# Fitting a helical minibinder to a HIT domain protein

A site built largely from β-strands poses a mixed chemical problem. Aromatic and aliphatic side chains lie beside charges and backbone polar groups, so a binder must cover the greasy patches without leaving polar atoms stripped of both water and partners. Here the site belonged to a HIT domain-containing protein from Burkholderiales, and the binder was a helical chain of 87 residues.

Target sequence: MHMHIVPRYYVQSTEDHEFLRADGEGGVDYAPLIVNASPFTSPEAAADAVQDHCGGQGVVFRCYELEGS

Starting binder: SVEEVIERIQTFLANPNHSEEEIKNFVADLYESLKDMSKEDIMKILYVVFGADSVEEAHEKVKELIRKNKDPAEASIFLLLIRLINQ

Here is the predicted structure of the unmutated complex.
């Protein structure tokens, strides 16, 4: 399937530039390395996370990655 | 060759206007070219294209790239390289 590349939406804190990560227990924490971050599959979910977890002090960015990355 | 891949990336990024489909197709083609390359060769690409002299520097530079311009084409290529180095 040549279309294995999908959009992913990362949230980066504007305070320390770290990335949102799922903590495995239903909450979130921050990863200093983007490879350990947990991206969102929709821009709306990412925007909600900026409000819910960054207090509005985050940015959403879109990139295109292999599915399963 | 590594030199051919570097030229392809630089040529692609020199054009600032890409559709979603163009970026996806480029990333897919780039992955096929990179998947069998050594980590040494991938580090050369990171150095020439993005100025990163180590994996640690690459991670710091991707933070700065995202903060400054949020270009999805550039971010997608950079992240692919970092993930290939990191696996």
């Amino acid at each position: 399937m040549h279309m294995h590349i999908v959009p992913r939406y990362y949230v980066q804190s504007t305070e320390d530039h770290e990335f949102l990560r799922a903590d495995g227990e239903g909450g979130v924490d921050y990863a200093p390395l983007i490879v350990n971050a947990s991206p969102f599959t929709s821009p709306e979910a990412a925007a909600d996370a900026v409000q819910d977890h960054c207090g509005g002090q985050g940015v959403v960015f879109r990139c295109y990655e292999l599915e399963g990355s | 060759s590594v030199e051919e891949v570097i030229e392809r990336i630089q040529t692609f990024l020199a054009n600032p206007n890409h559709s979603e489909e163009e970026i996806k197709n480029f990333v897919a083609d780039l992955y096929e070219s990179l998947k069998d390359m050594s980590k040494e060769d991938i580090m050369k690409i990171l150095y020439v294209v993005f100025g990163a002299d180590s994996v640690e520097e690459a991670h710091e530079k991707v933070k700065e790239l995202i903060r400054k311009n949020k270009d999805p084409a550039e971010a997608s290529i950079f992240l692919l390289l970092i993930r290939l180095i990191n696996q």

All structures and outcomes here were computed rather than measured. A script chose the mutations, and each design was made from and compared with the working design, meaning the best so far. Target residues are labelled as such, and all others belong to the binder.

## Helix 5 and target Y10 and E65

The first design combined K24Q, R83K and N86Y, and predicted binding was unchanged. K83 kept the arginine's hydrogen bond to target Y10 and salt bridge to target E65, though not its contact with target V35 and S69. Q24 added a hydrogen bond to the backbone of target I5, while Y86 stayed against target V35. Lysine seemed able to do the arginine's polar job in this combination, but the starting binder remained the working design.

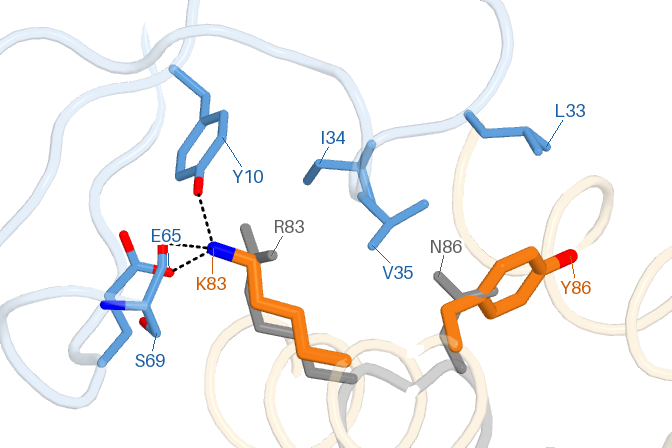
R83K and N86Y near target Y10, V35 and E65, with old side chains gray, new ones orange and target residues blue. The close-ups each come from a single predicted structure, whose polar contacts are dashed; the text goes by what most predictions agree on, which may be fewer bonds.

R83V alone was predicted to impair binding. Valine only grazed target V35, and the bonds to target Y10 and E65 disappeared. A short hydrocarbon side chain can supply neither interaction, which probably explained the loss.

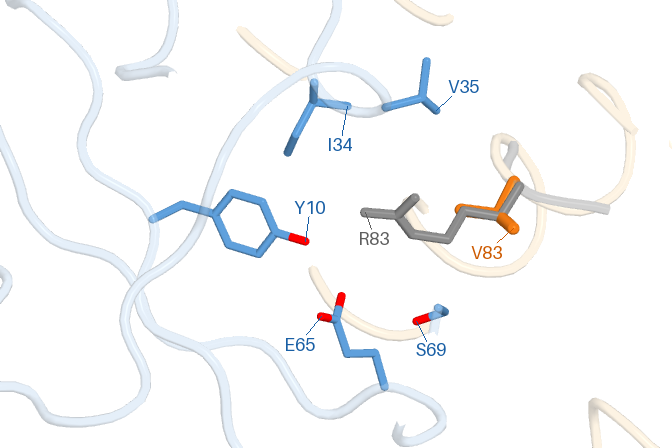
R83V with target Y10, V35, E65 and S69.

## Helices 2 and 4 and the target's aromatic residues

Together, I23Q, K63E and R67K scored far below the working design. Q23 and K67 still met target Y64 and H17, respectively. K63 had lain against target H17 and F19 and hydrogen-bonded to the backbone of target P32, whereas E63 engaged target L33 and the backbone of target I34. The binder shifted, and R83 lost its bond to target Y10. The charge reversal was a plausible cause, but so was placing polar glutamine where isoleucine had met a ring.

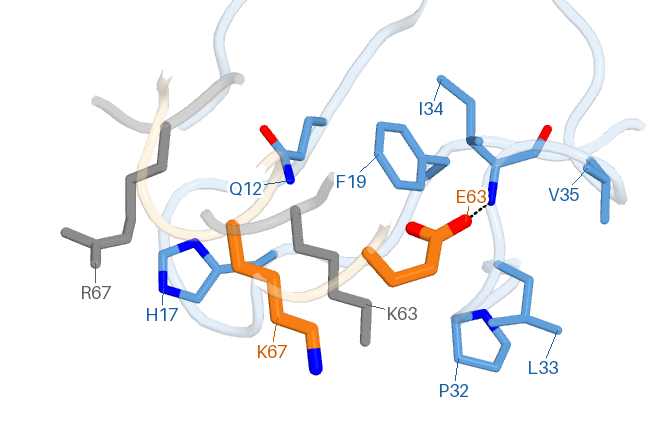
K63E and R67K with target H17, F19, P32, L33 and I34.

K24M left predicted binding about the same. Methionine rested against target I5 and Y64 just as lysine had, suggesting that this spot used the lysine's hydrocarbon stem more than its charge. The mutation was not adopted.

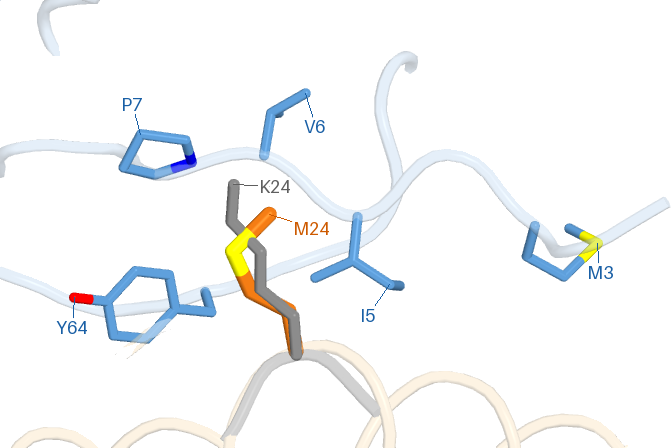
K24M beside target I5 and Y64.

## Around target I5 and Y64, and out to helix 1

The combination of V27W, K70F and R83H was predicted to impair binding severely. The original residues had touched target I5, target V59 and the patch around target E65, respectively. The mutant could not be placed reliably on the target, so there were no new contacts to interpret. Crowding by tryptophan and loss of the arginine's salt bridge were only possibilities.

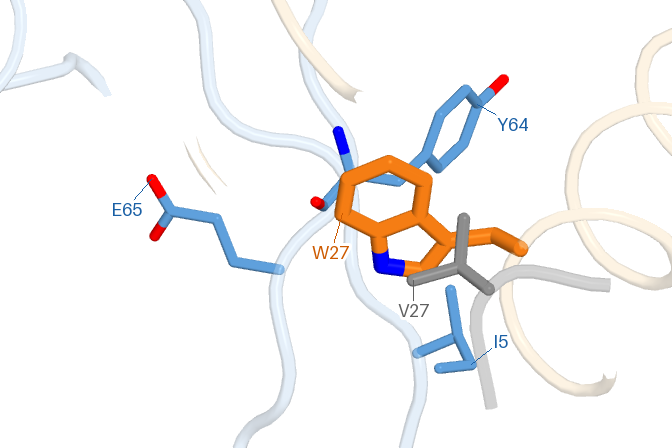
V27W with target I5, Y64 and E65.

With A28S, the design scored level with the working design. Serine touched target I5 as alanine had, and the added hydroxyl found no hydrogen-bonding partner on the target. Alanine stayed.

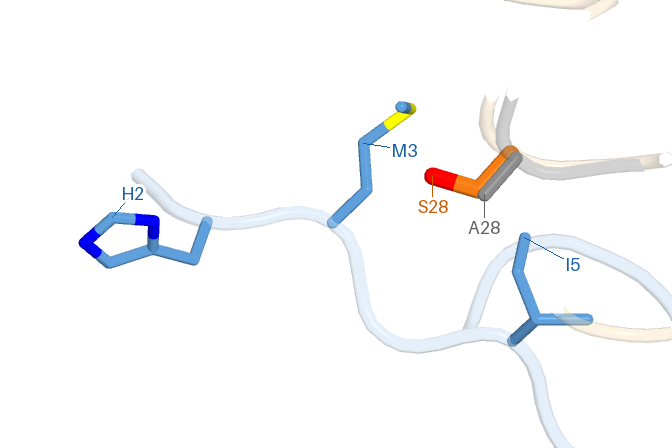
A28S near target H2, M3 and I5.

K24E also made no appreciable difference to predicted binding, and was set aside. Despite its opposite charge, glutamate preserved the contacts with target I5 and Y64, strengthening the inference that charge mattered little here.

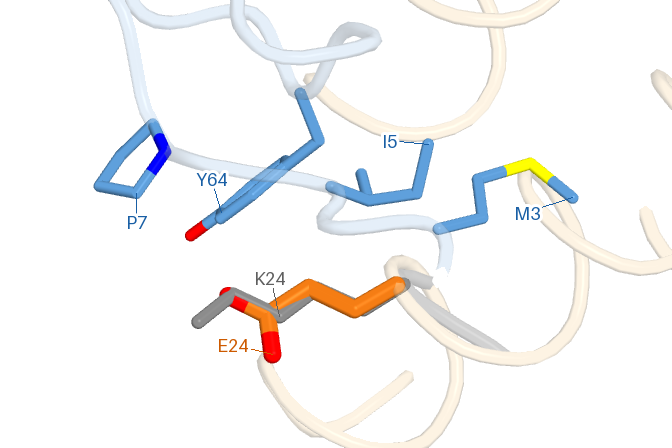
K24E with target M3, I5, P7 and Y64.

The binder mutation R8K left predicted binding unchanged. Neither arginine nor lysine at this helix 1 position made lasting contact with the target, so the swap had little to act on and was not kept.

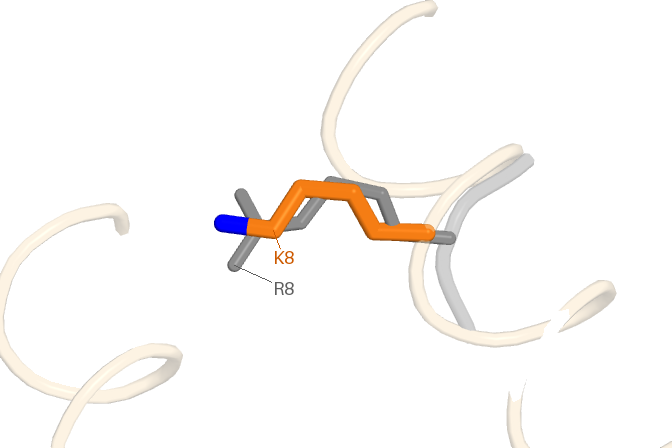
R8K on the binder, with no target residue near enough to be drawn.

E20Y scored far below the working design. Tyrosine lay against target Y64 as glutamate had, but K24 lost its contact with that ring, and contacts along helix 5 rearranged. Pairing aromatic rings can be favorable, yet here the added bulk may have disturbed a neighbor's fit.

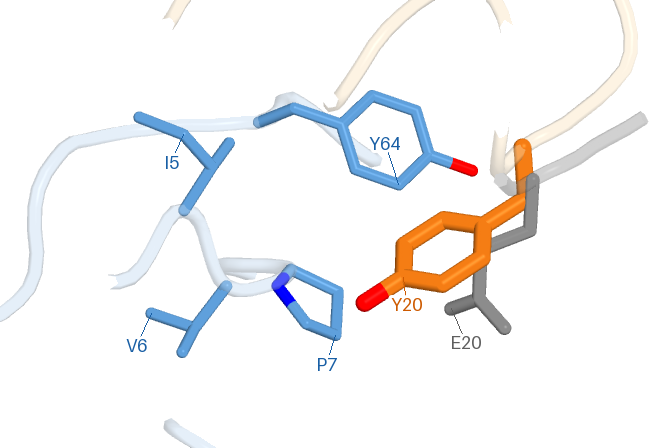
E20Y near target I5, P7 and Y64.

## The contact faces of helices 2 and 5

Predicted binding was sharply reduced by R83G. Without a side chain, position 83 no longer bonded to target Y10 and E65 or touched target V35 and S69. As with valine, the result pointed to a need for a long, positively charged residue.

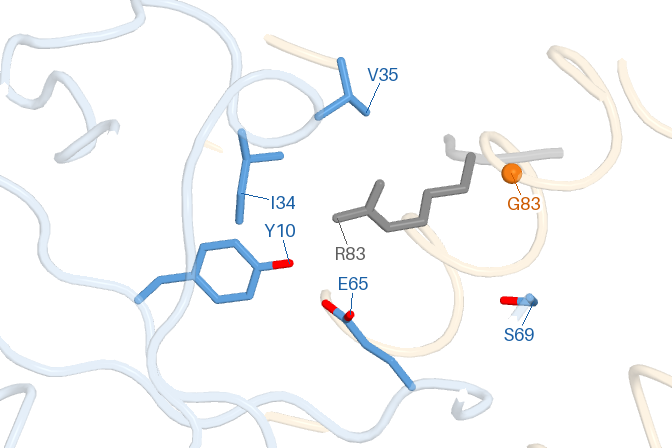
R83G with target Y10, V35, E65 and S69.

The combination of K24M, A28G and A75G was predicted to improve binding, and it became the working design. M24 kept the contacts with target I5 and Y64. The alanines had sat against target I5 and F61, whereas G28 only brushed target M3 and I5, and G75 target F61 and C63. Elsewhere, F78 gained contact with target I34, and I82 replaced R83 against target V35.

Glycine usually costs a helix stability, but removing methyl groups may have let these surfaces settle closer. K24M had been neutral alone, so the gain presumably involved one or both glycines, perhaps together with the methionine.

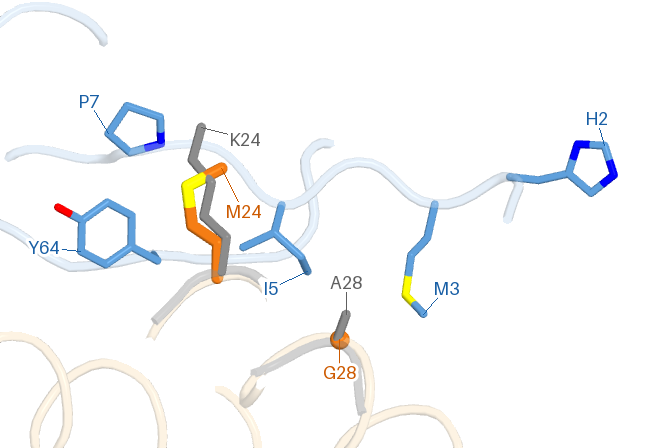
K24M and A28G with target M3, I5 and Y64.

A design carrying R67N, F78Y and R83Y scored far below this new working design. N67 barely reached target Q12 and H17, where arginine had rested on the histidine, while Y78 stayed on target I34. Y83 traded the bonds to target Y10 and E65 for contact with target L66. That trade was a likely contributor, given the single mutations at position 83, though it was not isolated here.

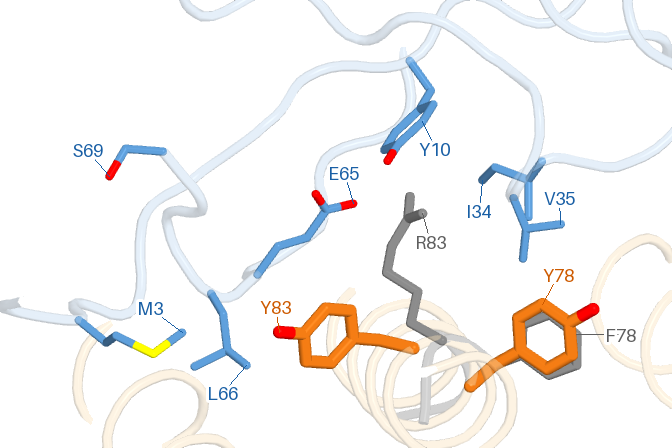
R83Y and F78Y with target Y10, I34, E65 and L66.

E20W reduced predicted binding. In the working design, E20 now both touched target Y64 and hydrogen-bonded to it, and tryptophan kept the contact without the bond. Like tyrosine, a large ring seemed ill suited to this position.

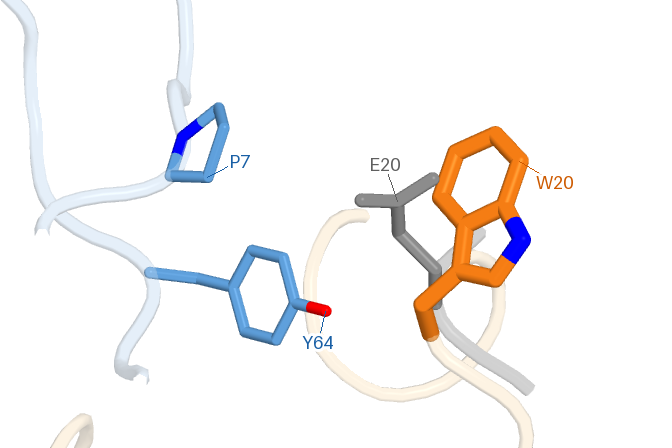
E20W beside target P7 and Y64.

Together, E32D, F78D and R83Q were predicted to impair binding greatly. The shorter D32 lost contact with target M3, and D78 gave up the phenylalanine's hydrophobic contact with target I34. Q83 hydrogen-bonded to target E65, but lacked the salt bridge and the bond to target Y10. I82 also left target V35. Polar and nonpolar contacts were lost together, so blame could not be divided.

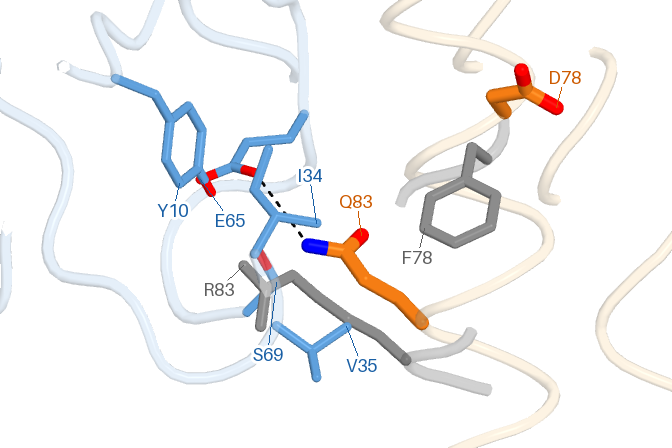
R83Q and F78D with target Y10, I34, V35 and E65.

E20M scored about the same as the working design and was not carried forward. Methionine touched target Y64 without the glutamate's hydrogen bond, and R83 came close to the like-charged target R8. Since the bond appeared dispensable, rigid bulk was the better explanation for the tyrosine and tryptophan results.

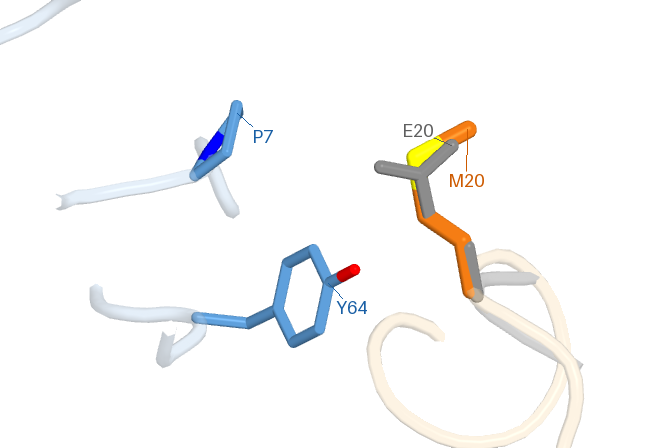
E20M beside target P7 and Y64.

## Helix 4, the following loop and target F61

With H59L, I66M and I82W, predicted binding was reduced. L59 kept contact with target L33 and added target V35. M66 stayed on target F61 but exchanged target F19 for target I34. W82 remained against target V35, while F78 lost target I34. The new hydrophobic side chains may have competed with existing ones for the same patch, although no single mutation could be held responsible.

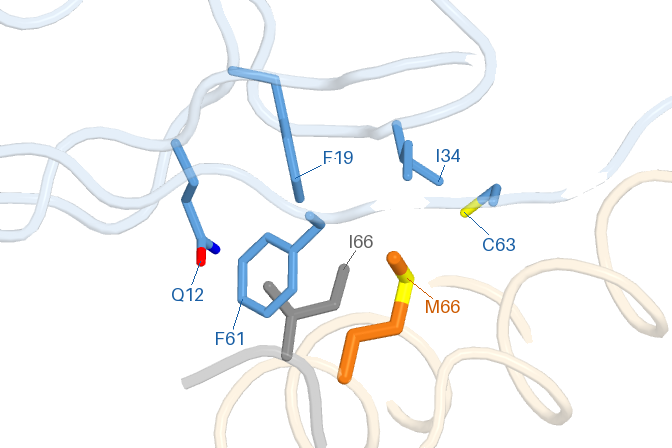
I66M among target F19, I34 and F61.

K70L was predicted to improve binding and was kept. This loop lysine had touched target V59, whereas leucine lay against target F61. K63 also gained a backbone hydrogen bond to target Q12, and R83 regained contact with target V35. A branched, uncharged side chain suits a phenyl ring, and leucine probably extended the hydrophobic cluster that I66 formed there.

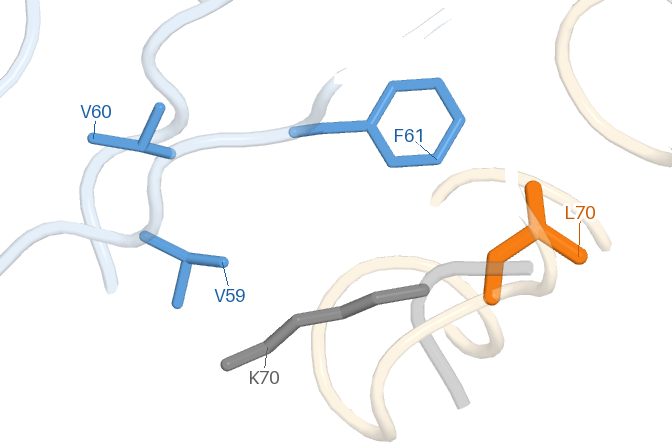
K70L with target V59, V60 and F61.

## The whole interface

The best design overall carried K24M, A28G, K70L and A75G. It scored far above the starting binder, and its interface was predicted with confidence.

Final binder: SVEEVIERIQTFLANPNHSEEEIMNFVGDLYESLKDMSKEDIMKILYVVFGADSVEEAHEKVKELIRKNLDPAEGSIFLLLIRLINQ

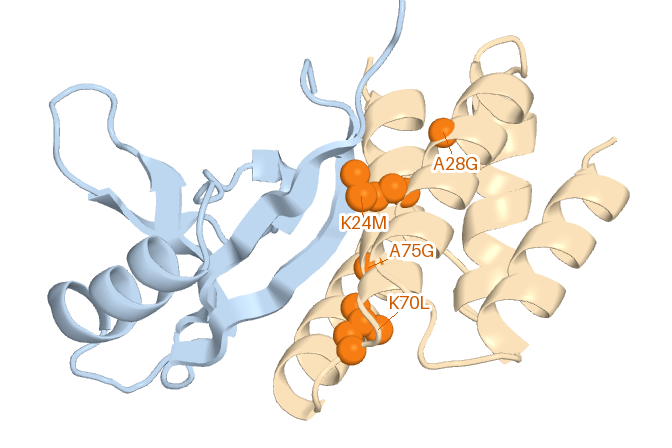
The final complex, with the target pale blue, the binder pale orange and side chains that differ from the start as orange spheres.

The predictions favored a long, positively charged side chain at binder position 83, reaching target Y10 and E65. Arginine served, and lysine was tolerated in one combination. Valine and glycine were unfavorable alone, as were the combinations containing histidine, tyrosine or glutamine.

Around that polar anchor, the favored design placed aliphatic side chains on nonpolar patches: I66 and L70 on target F61, L79 and I82 on target I34 and V35, and I23 and V27 on target Y64 and I5. Of these, only L70 was tested alone. K63 and S76 added hydrogen bonds to the target's backbone. Small residues suited positions 28 and 75, with glycines favored as part of a combination, while position 24 accepted flexible side chains regardless of charge.

Beside target Y64, the predictions favored a slender, flexible residue at position 20, such as glutamate or methionine. They argued most clearly against an aromatic ring there and against giving up the salt bridge at position 83, and more tentatively against acidic residues at positions 63 and 78.